Side-chain changes in a nanobody modelled against a Cuscuta ricin B lectin domain

A binding site built mostly from loops poses an awkward chemical problem. Its nonpolar side chains lie among histidines, charged groups and exposed backbone, so a binder must cover the former without leaving the latter short of hydrogen-bond partners. Here the site belongs to a ricin B lectin domain-containing protein from Cuscuta subgen. Cuscuta, and the binder is a nanobody (VHH) of 120 residues. All structures and outcomes described are computed predictions, and none comes from an assay.

Target sequence: MKTIPILDDDRPKVVDHSKHHYHHHHHYYHYDQLTCHGSVDIQPKPKTYCVHCKADSSYALTDREGTVILALADPTDPCQVWFRDDSLSVHVKDEHGFSSFVLVNKGSGRALKHPSGAGQRVELLRYDRGALLDGSTLWTAAGEEEYKAVRLQNNVRLNMDAFGGVKESGGVHGGTTIGVWEWNGGDNQLWKFVPN

Starting nanobody: QVQLQESGGGLVQAGGSLRLSCAASGSISSDNTMGWYRQAPGKQRELLASILSNGITFYADSVKDRFTISRDNAKNTVYLQINSLKPEDTAVYYCNSARALEGGGIEEYWGQGTQVTVSS

Backbone model:
């Protein structure tokens, strides 16, 4: 297994380690003030995102007190910021070869878990050192545009879906619940990962 | 260059246990994810378990209740405890070390494998 395609073009670049300016980047200055880290090995690019639904991009994926919903985007709300952990992608892909990832809510520290079947809501589970992951926490994303389908790693026919979010049913709104459904191409099944 | 050497395989009765070890020669990057795979004759190689550099583990559904992966970074060694063995677990077991490369590829290394044979 030599090369696996990666379809996420929105990743920020790795900031450098030459010394240039901070990244100038974010901490490239010296001990005359607050530096730190000596020649810092630059931290990996941030892998945190807000996740917006194409059906109405003013709404973002949110852990609201243990329930996953859409809420009006609020960049100051850590419960709308998700860490995308793709460390397992080197071993786990979906059946089409797309890389797997876990989505972990920054505000709550819980990972997004898919349910066993269509029509059911997504769930959350604790994500900490020593956590035991299985296939229910792995998703893949497919698409070469800014909006992607987010599928169950172990069943790419099922996708993250904003329930009831089609125009014929009134669209998405604050409180729209998120679950999984068979792929149908609807805007309520398409998601944009916006770096945070 | 990393080289991986598995050990601990052998013949065991059904219901028994083995502990497989994978020793790495050379430095393993802090980015590396380690894993165990197996391959039975005529079948595709399958992932059994992975352990990330931060200690988080993943298991394939088929083994998650019986197998445990762990690592000892001071010894550059990864272990797989395999319990409640069944004849269907008979296979060659392979260790893998992998990391994502900047730019999207994967660098990986494989061991030569260790045979596990489970008798009924």
């Amino acid at each position: 297994m030599k090369t696996i395609p990666i379809l996420d073009d929105d990743r920020p670049k790795v900031v450098d380690h030459s010394k240039h300016h901070y990244h100038h980047h974010h901490h490239y200055y010296h001990y005359d003030q607050l530096t730190c880290h000596g020649s810092v090995d630059i931290q990996p690019k941030p892998k945190t995102y807000c996740v917006h639904c194409k059906a109405d991009s003013s709404y973002a994926l949110t852990d609201r007190e243990g329930t996953v919903i859409l809420a009006l985007a609020d960049p100051t709300d850590p419960c709308q910021v998700w860490f995308r952990d793709d460390s397992l992608s080197v071993h786990v892909k979906d059946e089409h070869g797309f890389s797997s990832f876990v989505l972990v809510n920054k505000g709550s520290g819980r990972a997004l878990k898919h349910p066993s079947g269509a029509g059911q809501r997504v769930e959350l589970l604790r994500y900490d050192r020593g956590a035991l992951l299985d296939g229910s926490t792995l998703w893949t994303a497919a698409g070469e545009e800014e909006y992607k389908a987010v599928r169950l790693q172990n069943n790419v026919r099922l996708n993250m879906d904003a329930f009831g979010g089609v125009k014929e049913s009134g669209g998405v709104h604050g409180g729209t619940t998120i679950g999984v459904w068979e792929w149908n191409g609807g805007d309520n099944q398409l998601w944009k990962f916006v770096p945070n | 260059q990393v080289q991986l050497q598995e050990s601990g395989g052998g013949l065991v009765q059904a219901g028994g246990s083995l502990r497989l070890s994978c020793a790495a020669s050379g430095s393993i990057s802090s980015d590396n994810t380690m894993g165990w795979y197996r391959q039975a004759p005529g079948k595709q190689r399958e992932l059994l378990a992975s352990i990330l550099s931060n200690g988080i583990t993943f298991y394939a559904d088929s083994v998650k209740d019986r197998f445990t992966i762990s690592r000892d970074n001071a010894k550059n060694t990864v272990y797989l405890q395999i319990n409640s063995l069944k004849p269907e677990d008979t296979a060659v077991y392979y260790c893998n070390s992998a990391r994502a490369l900047e730019g999207g590829g994967i660098e990986e290394y494989w061991g030569q494998g260790t045979q596990v044979t489970v008798s009924s």

Residues are numbered sequentially along each chain, not by an antibody scheme. In the starting model, binder T33, Y37, L47, S50, N96, A98 and I106 gather around target V90 and H91, while CDR2 reaches from target S87 and L88 to the stretch between Y127 and L138. Each design makes one change to the binder and is compared with the baseline, the best design up to that point.

1. M34Y, in CDR1, is predicted to be strongly deleterious. The methionine only grazes target H91, and with tyrosine the complex cannot be modelled with confidence. This position usually faces the core of a nanobody, so a rigid ring may disturb the fold beneath the binding surface.

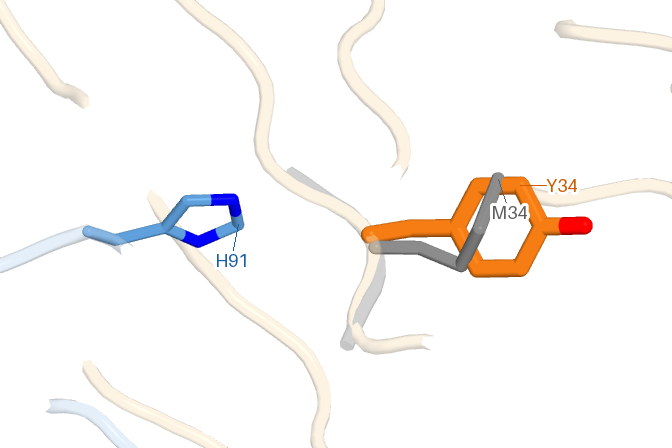
M34Y near target H91, with the variant laid onto the baseline pose and, as in all close-ups, the old side chain gray, the new one orange and target residues blue. Each close-up shows one of several predicted models, with close polar atoms joined by dashes; a bond that most other predictions lack is treated as absent in the text.

2. The CDR2 change L52Q is predicted to be strongly deleterious. Leucine rests against target S87 and L88, whereas the glutamine design finds no reliable binding mode. A polar amide is probably a poor substitute for a hydrocarbon as cover for target L88.

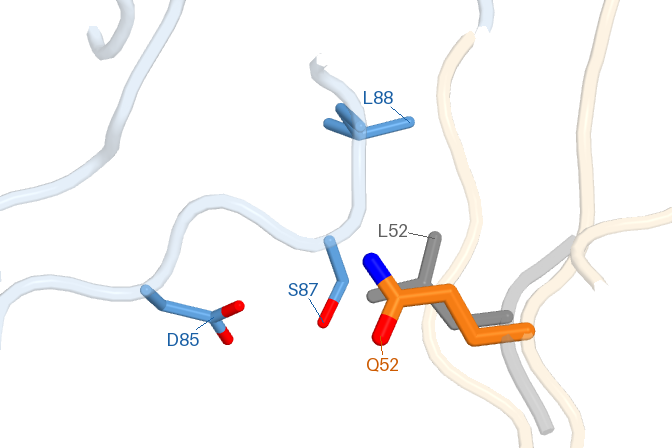
L52Q laid onto the baseline pose, with target D85, S87 and L88.

3. For G35T, in CDR1, the predicted effect is severely deleterious. The glycine lies at the edge of contact with target H91, and threonine leaves the placement of the binder uncertain. The absence of a side chain here may be what makes room for the histidine among the surrounding binder residues.

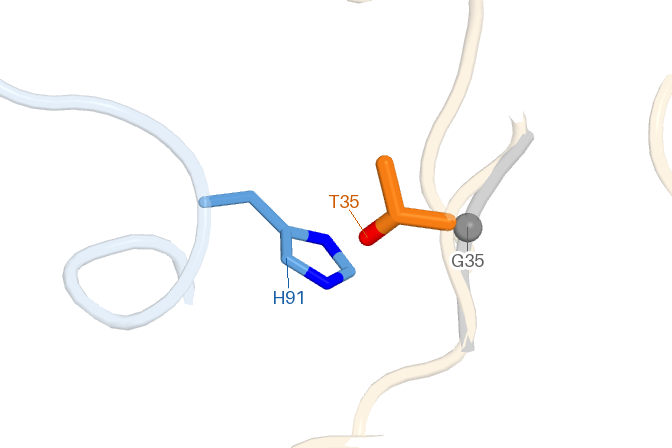
G35T laid onto the baseline pose, beside target H91.

4. T57F, in CDR2, is predicted to be deleterious. Threonine forms a backbone hydrogen bond with target L133. Phenylalanine keeps it, adds another with target A131 and lies against G130 and L132, but the binder adopts a different pose. The added contacts do not explain the loss, and the starting design remains the baseline.

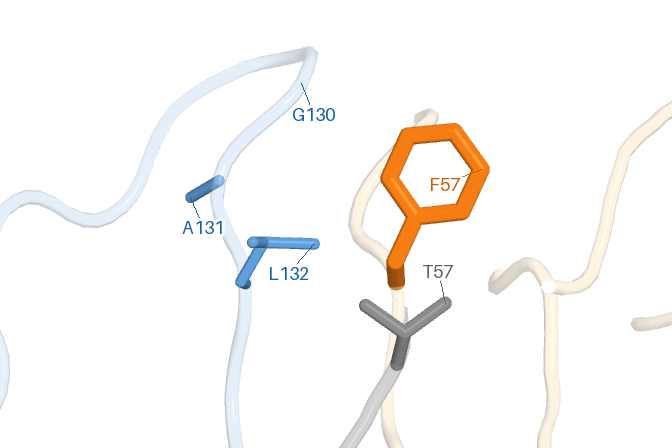
T57F with target G130, A131 and L132.

5. G55D, also in CDR2, is predicted to be beneficial. Glycine scarcely reaches target G130, whereas aspartate forms a salt bridge with target R129. The pose shifts, so that binder N54 gains a backbone hydrogen bond with target G130 and binder I56 meets target A131. Binder Y59 loses its backbone bond with target L133, and target D134 parts from both its salt-bridge partner, binder K64, and the like-charged binder D61. The gain may reflect the new charge pair, the reseating of CDR2, or both. This design becomes the baseline.

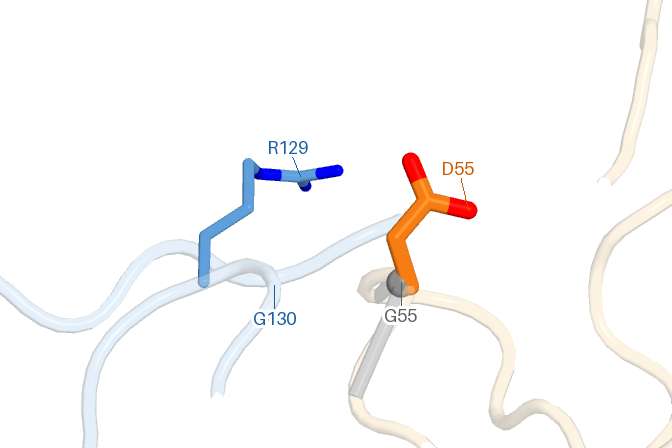
G55D with target R129 and G130, the previous binder laid onto the new pose.

6. In CDR3, A98W is predicted to be strongly deleterious. The alanine methyl group sits against target V90, and no dependable pose emerges with tryptophan. Although an indole offers far more nonpolar surface, the likely difficulty is that it cannot fit where a methyl already reaches the target.

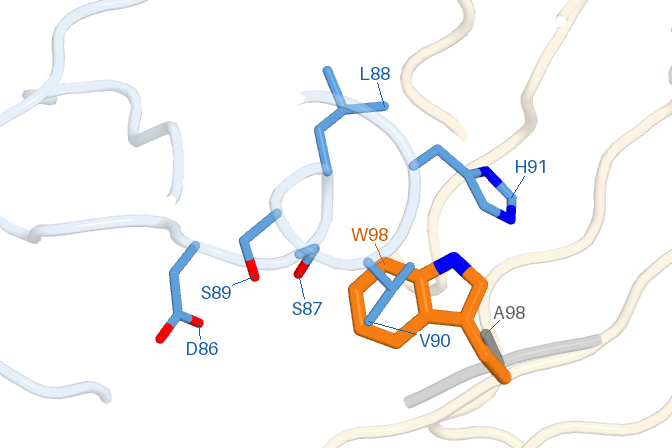
A98W laid onto the baseline pose, with target residues D86 to H91.

7. The CDR2 change I56V is predicted to be neutral. Isoleucine contacts target Y127, D128, A131 and L133, and valine, in a shifted pose, retains all but D128. A shorter side chain with the same branching at the β-carbon appears sufficient for this largely nonpolar patch. The baseline keeps isoleucine.

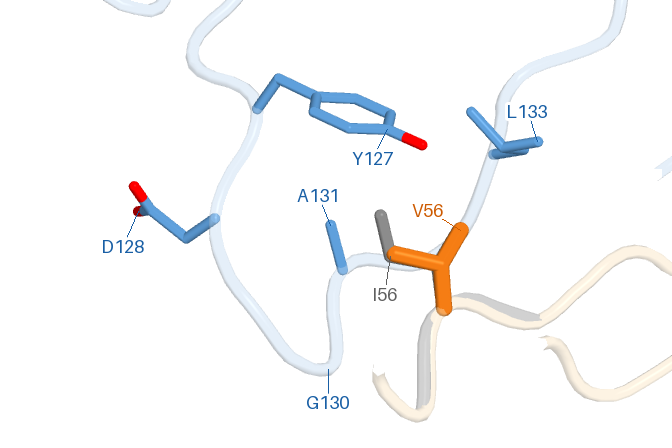
I56V with target Y127, D128, G130, A131 and L133, the previous binder laid onto the new pose.

8. With T57M, the predicted effect is deleterious. In the current baseline, threonine already makes backbone hydrogen bonds with target A131 and L133. Methionine preserves them and adds contact with target G130 and L132, much as phenylalanine does. Since neither larger residue profits from the extra surface, the small, β-branched threonine may be better at holding the extended backbone that pairs with the target.

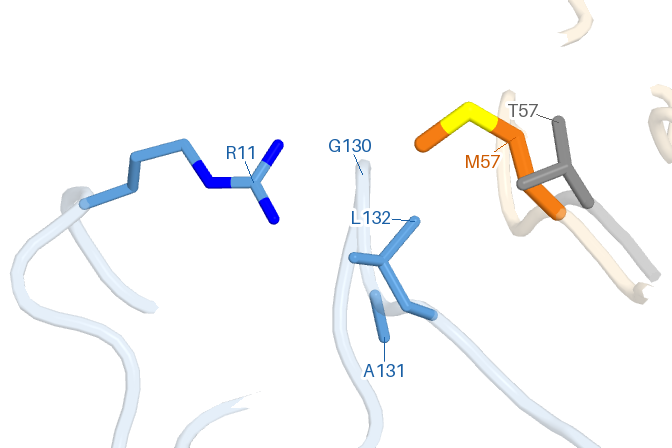
T57M with target R11, G130, A131 and L132.

9. S50A, in CDR2, is predicted to be deleterious. Serine hydrogen-bonds to target H91, while alanine only brushes H91 and L88. As the pose shifts, binder N96 also loses its bond to H91, binder T33 leaves target V90, and binder E107 leaves target H17. Binder Y37 gains a hydrogen bond to H91 and the salt bridge between binder K64 and target D134 returns, but these do not compensate. The serine hydroxyl thus seems to help seat the histidine among its partners.

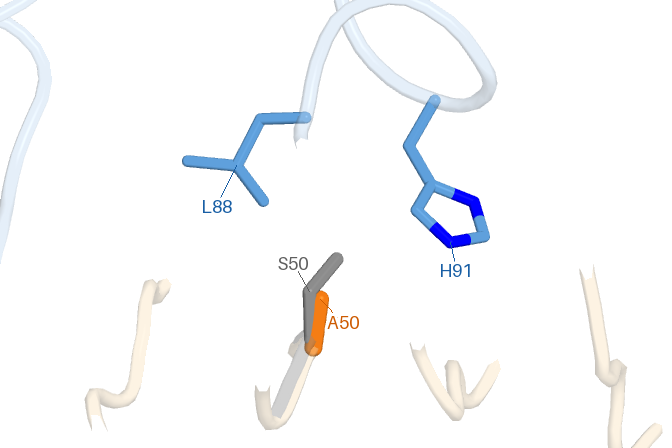
S50A with target L88 and H91, the previous binder laid onto the new pose.

10. The CDR1 change N32A is predicted to be neutral. Neither asparagine nor alanine makes a persistent contact with the target, although the pose moves. The amide apparently contributes little to this interface, and the baseline is unchanged.

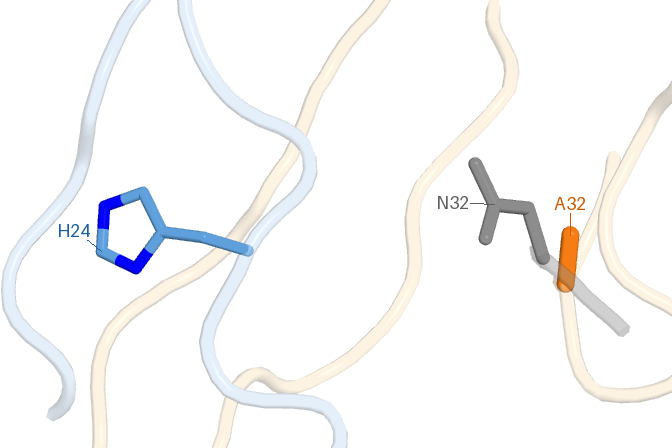
N32A with target H24.

11. At the next position in CDR1, T33Y is predicted to be severely deleterious. Threonine hydrogen-bonds to the backbone of target S87 and lies against V90 and H91, whereas tyrosine yields no trustworthy model of the complex. Tyrosine also has a hydroxyl, but carries it much farther from the backbone, on a ring that probably crowds this target loop.

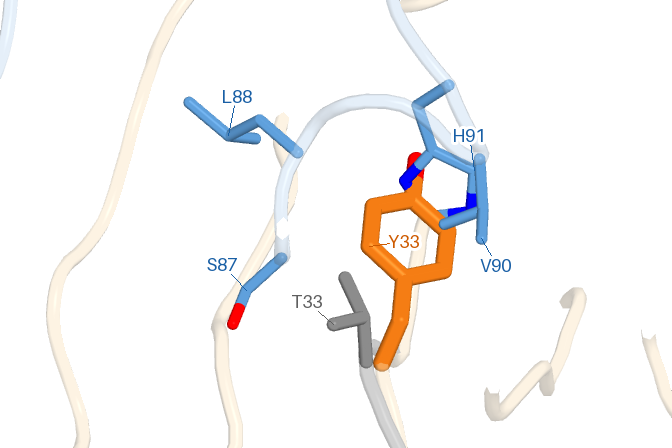
T33Y laid onto the baseline pose, with target S87, L88, V90 and H91.

12. For N54T, in CDR2, the predicted effect is strongly beneficial. Threonine keeps the backbone hydrogen bond that asparagine makes with target G130 and adds packing against target R129. Binder I56 also comes onto R129, giving up target A131, while the salt bridge from binder D55 to R129 disappears. Arginine has a long hydrocarbon stem and a flat head, and the result suggests that close packing against it can outweigh an exposed charge pair. This design, carrying G55D and N54T, becomes the baseline.

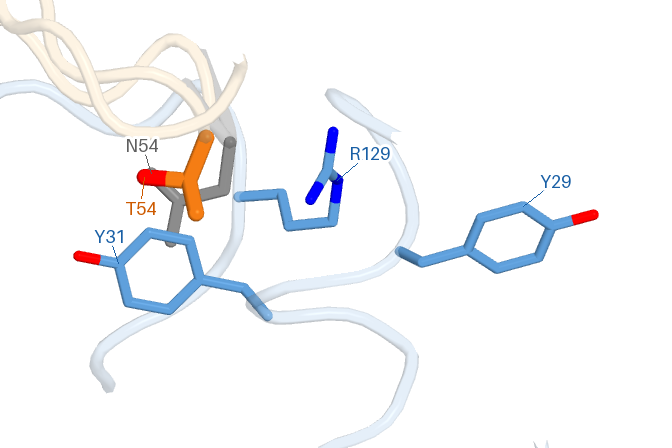
N54T with target Y29, Y31 and R129.

13. Y59L, at the end of CDR2, is predicted to be deleterious. Both side chains lie against target L132, and leucine also restores the backbone bond with target L133. Binder F58, D61 and K64 draw close to target D134, recovering the salt bridge along with the like-charge pairing, while binder I56 loses target D128 and R129. The change may therefore trade contact near R129 for a less useful contact near D134.

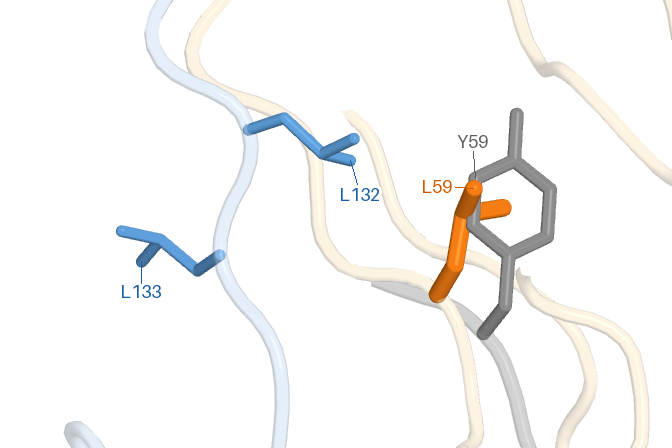
Y59L with target L132 and L133.

14. In CDR3, I106T is predicted to be neutral. Isoleucine contacts target P12, V14 and V90 and forms backbone hydrogen bonds with K13 and V15. Threonine retains only the V90 contact and the V15 bond, which suggests that the others are dispensable. Isoleucine stays in the baseline.

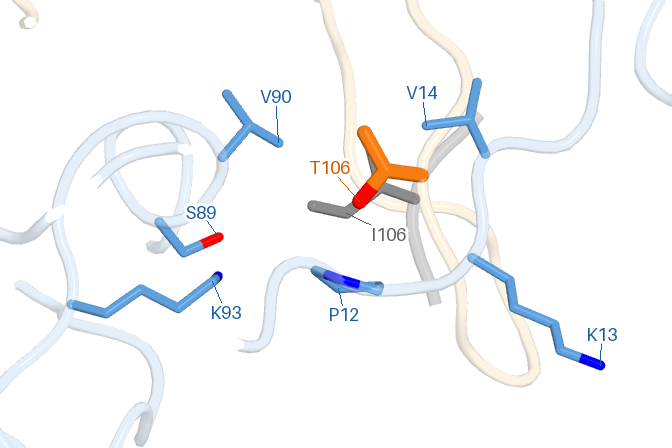
I106T with target P12, K13, V14, S89, V90 and K93.

15. L101A, also in CDR3, is predicted to be strongly deleterious. Leucine makes only marginal contact with target V15 and alanine has no lasting contact, so the local change does not account for so large an effect. The pose shifts, however: binder I56 exchanges target D128 and R129 for A131, and binder F58 and K64 engage target D134. The leucine may act indirectly, by supporting the shape of CDR3.

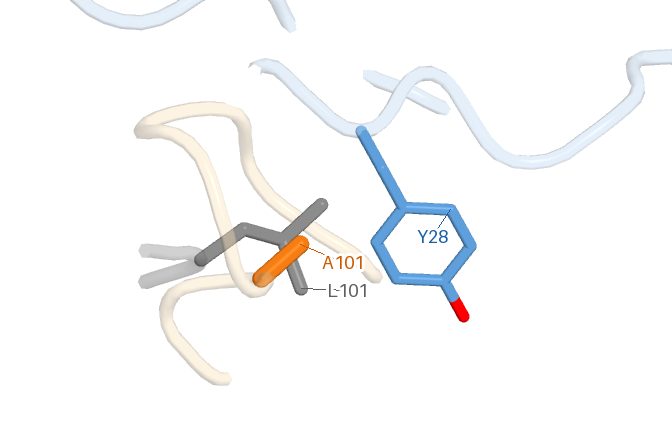
L101A with target Y28, the previous binder laid onto the new pose.

16. The CDR2 change I56L is predicted to be severely deleterious. Isoleucine now covers target Y127, D128, R129 and L133. Leucine, in a shifted pose, keeps Y127 and L133 but takes A131 in place of D128 and R129, and binder T54 loses its backbone bond with target G130. The two residues are isomers, so shape is the probable cause. Valine, tolerated on an earlier baseline, shares the β-branch that leucine lacks.

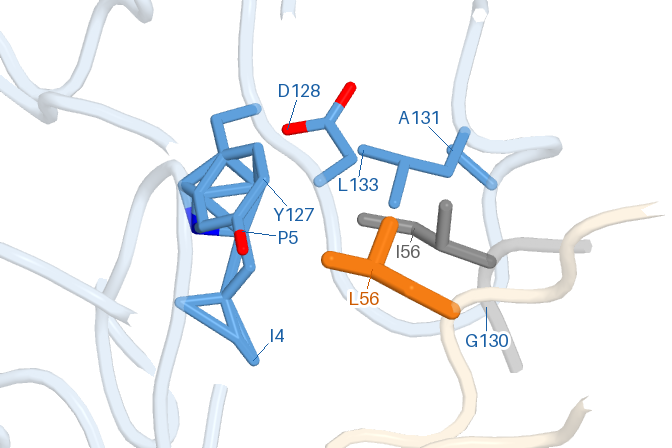
I56L with target I4, P5, Y127, D128, G130, A131 and L133.

17. E102D, in CDR3, is predicted to be neutral. Glutamate just reaches target P44, and aspartate, after a shift in pose, skims Q43, P44 and K45. Both carry the same charge and neither engages the target firmly, which plausibly makes their length unimportant. The change is not retained.

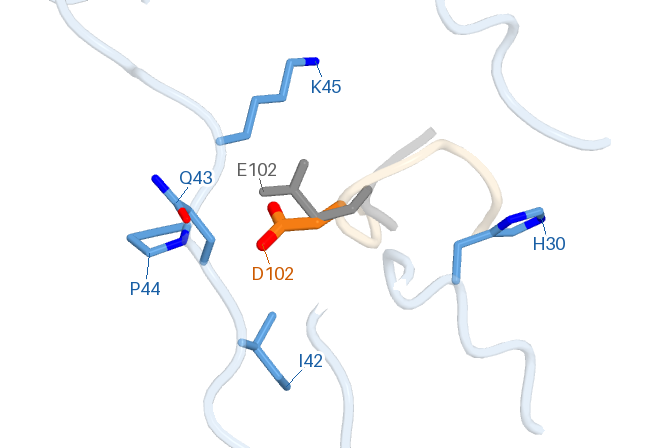
E102D with target H30, I42, Q43, P44 and K45, the previous binder laid onto the new pose.

The best design overall is design 12, which combines G55D and N54T. It is predicted to be a large improvement on the starting nanobody, and its interface is modelled with confidence.

Final nanobody: QVQLQESGGGLVQAGGSLRLSCAASGSISSDNTMGWYRQAPGKQRELLASILSTDITFYADSVKDRFTISRDNAKNTVYLQINSLKPEDTAVYYCNSARALEGGGIEEYWGQGTQVTVSS

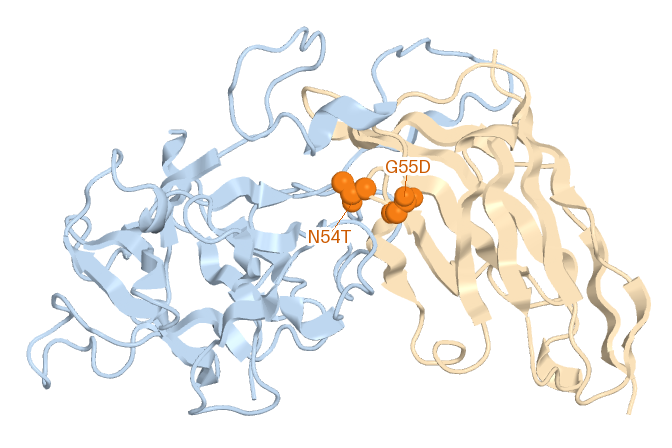
The final complex, with the target pale blue, the binder pale orange and the side chains that differ from the start shown as orange spheres.

Around target L88, V90 and H91, the predictions favor a close fit by compact side chains. This means glycine at binder position 35, alanine at 98, threonine at 33, a serine hydroxyl at 50 that shares H91 with N96, and nonpolar leucine at 52. Binder Y37, L47 and F58 complete this surface, though they are not varied here. Added bulk at 33, 34, 35 or 98, and a polar amide at 52, are best avoided.

Along target Y127 to L133, the predictions favor backbone pairing supported by β-branched residues: threonine at binder positions 54 and 57, and isoleucine at 56, where valine is tolerated on an earlier baseline. Aspartate at 55 and tyrosine at 59 accompany them, although the D55 salt bridge is absent from the final model. Packing on target R129 appears more valuable than the salt bridge to target D134, whose return coincides with deleterious changes. Leucine at 56 or 59 and larger side chains at 57 are disfavored.

In the final model, binder Q1, V2 and residues 106 to 109 also meet the target between P12 and Y22, with many backbone hydrogen bonds, but only position 106 is varied. Positions 32, 102 and 106 tolerate the changes tried, whereas the predictions favor keeping binder L101, despite its slight direct contact with the target.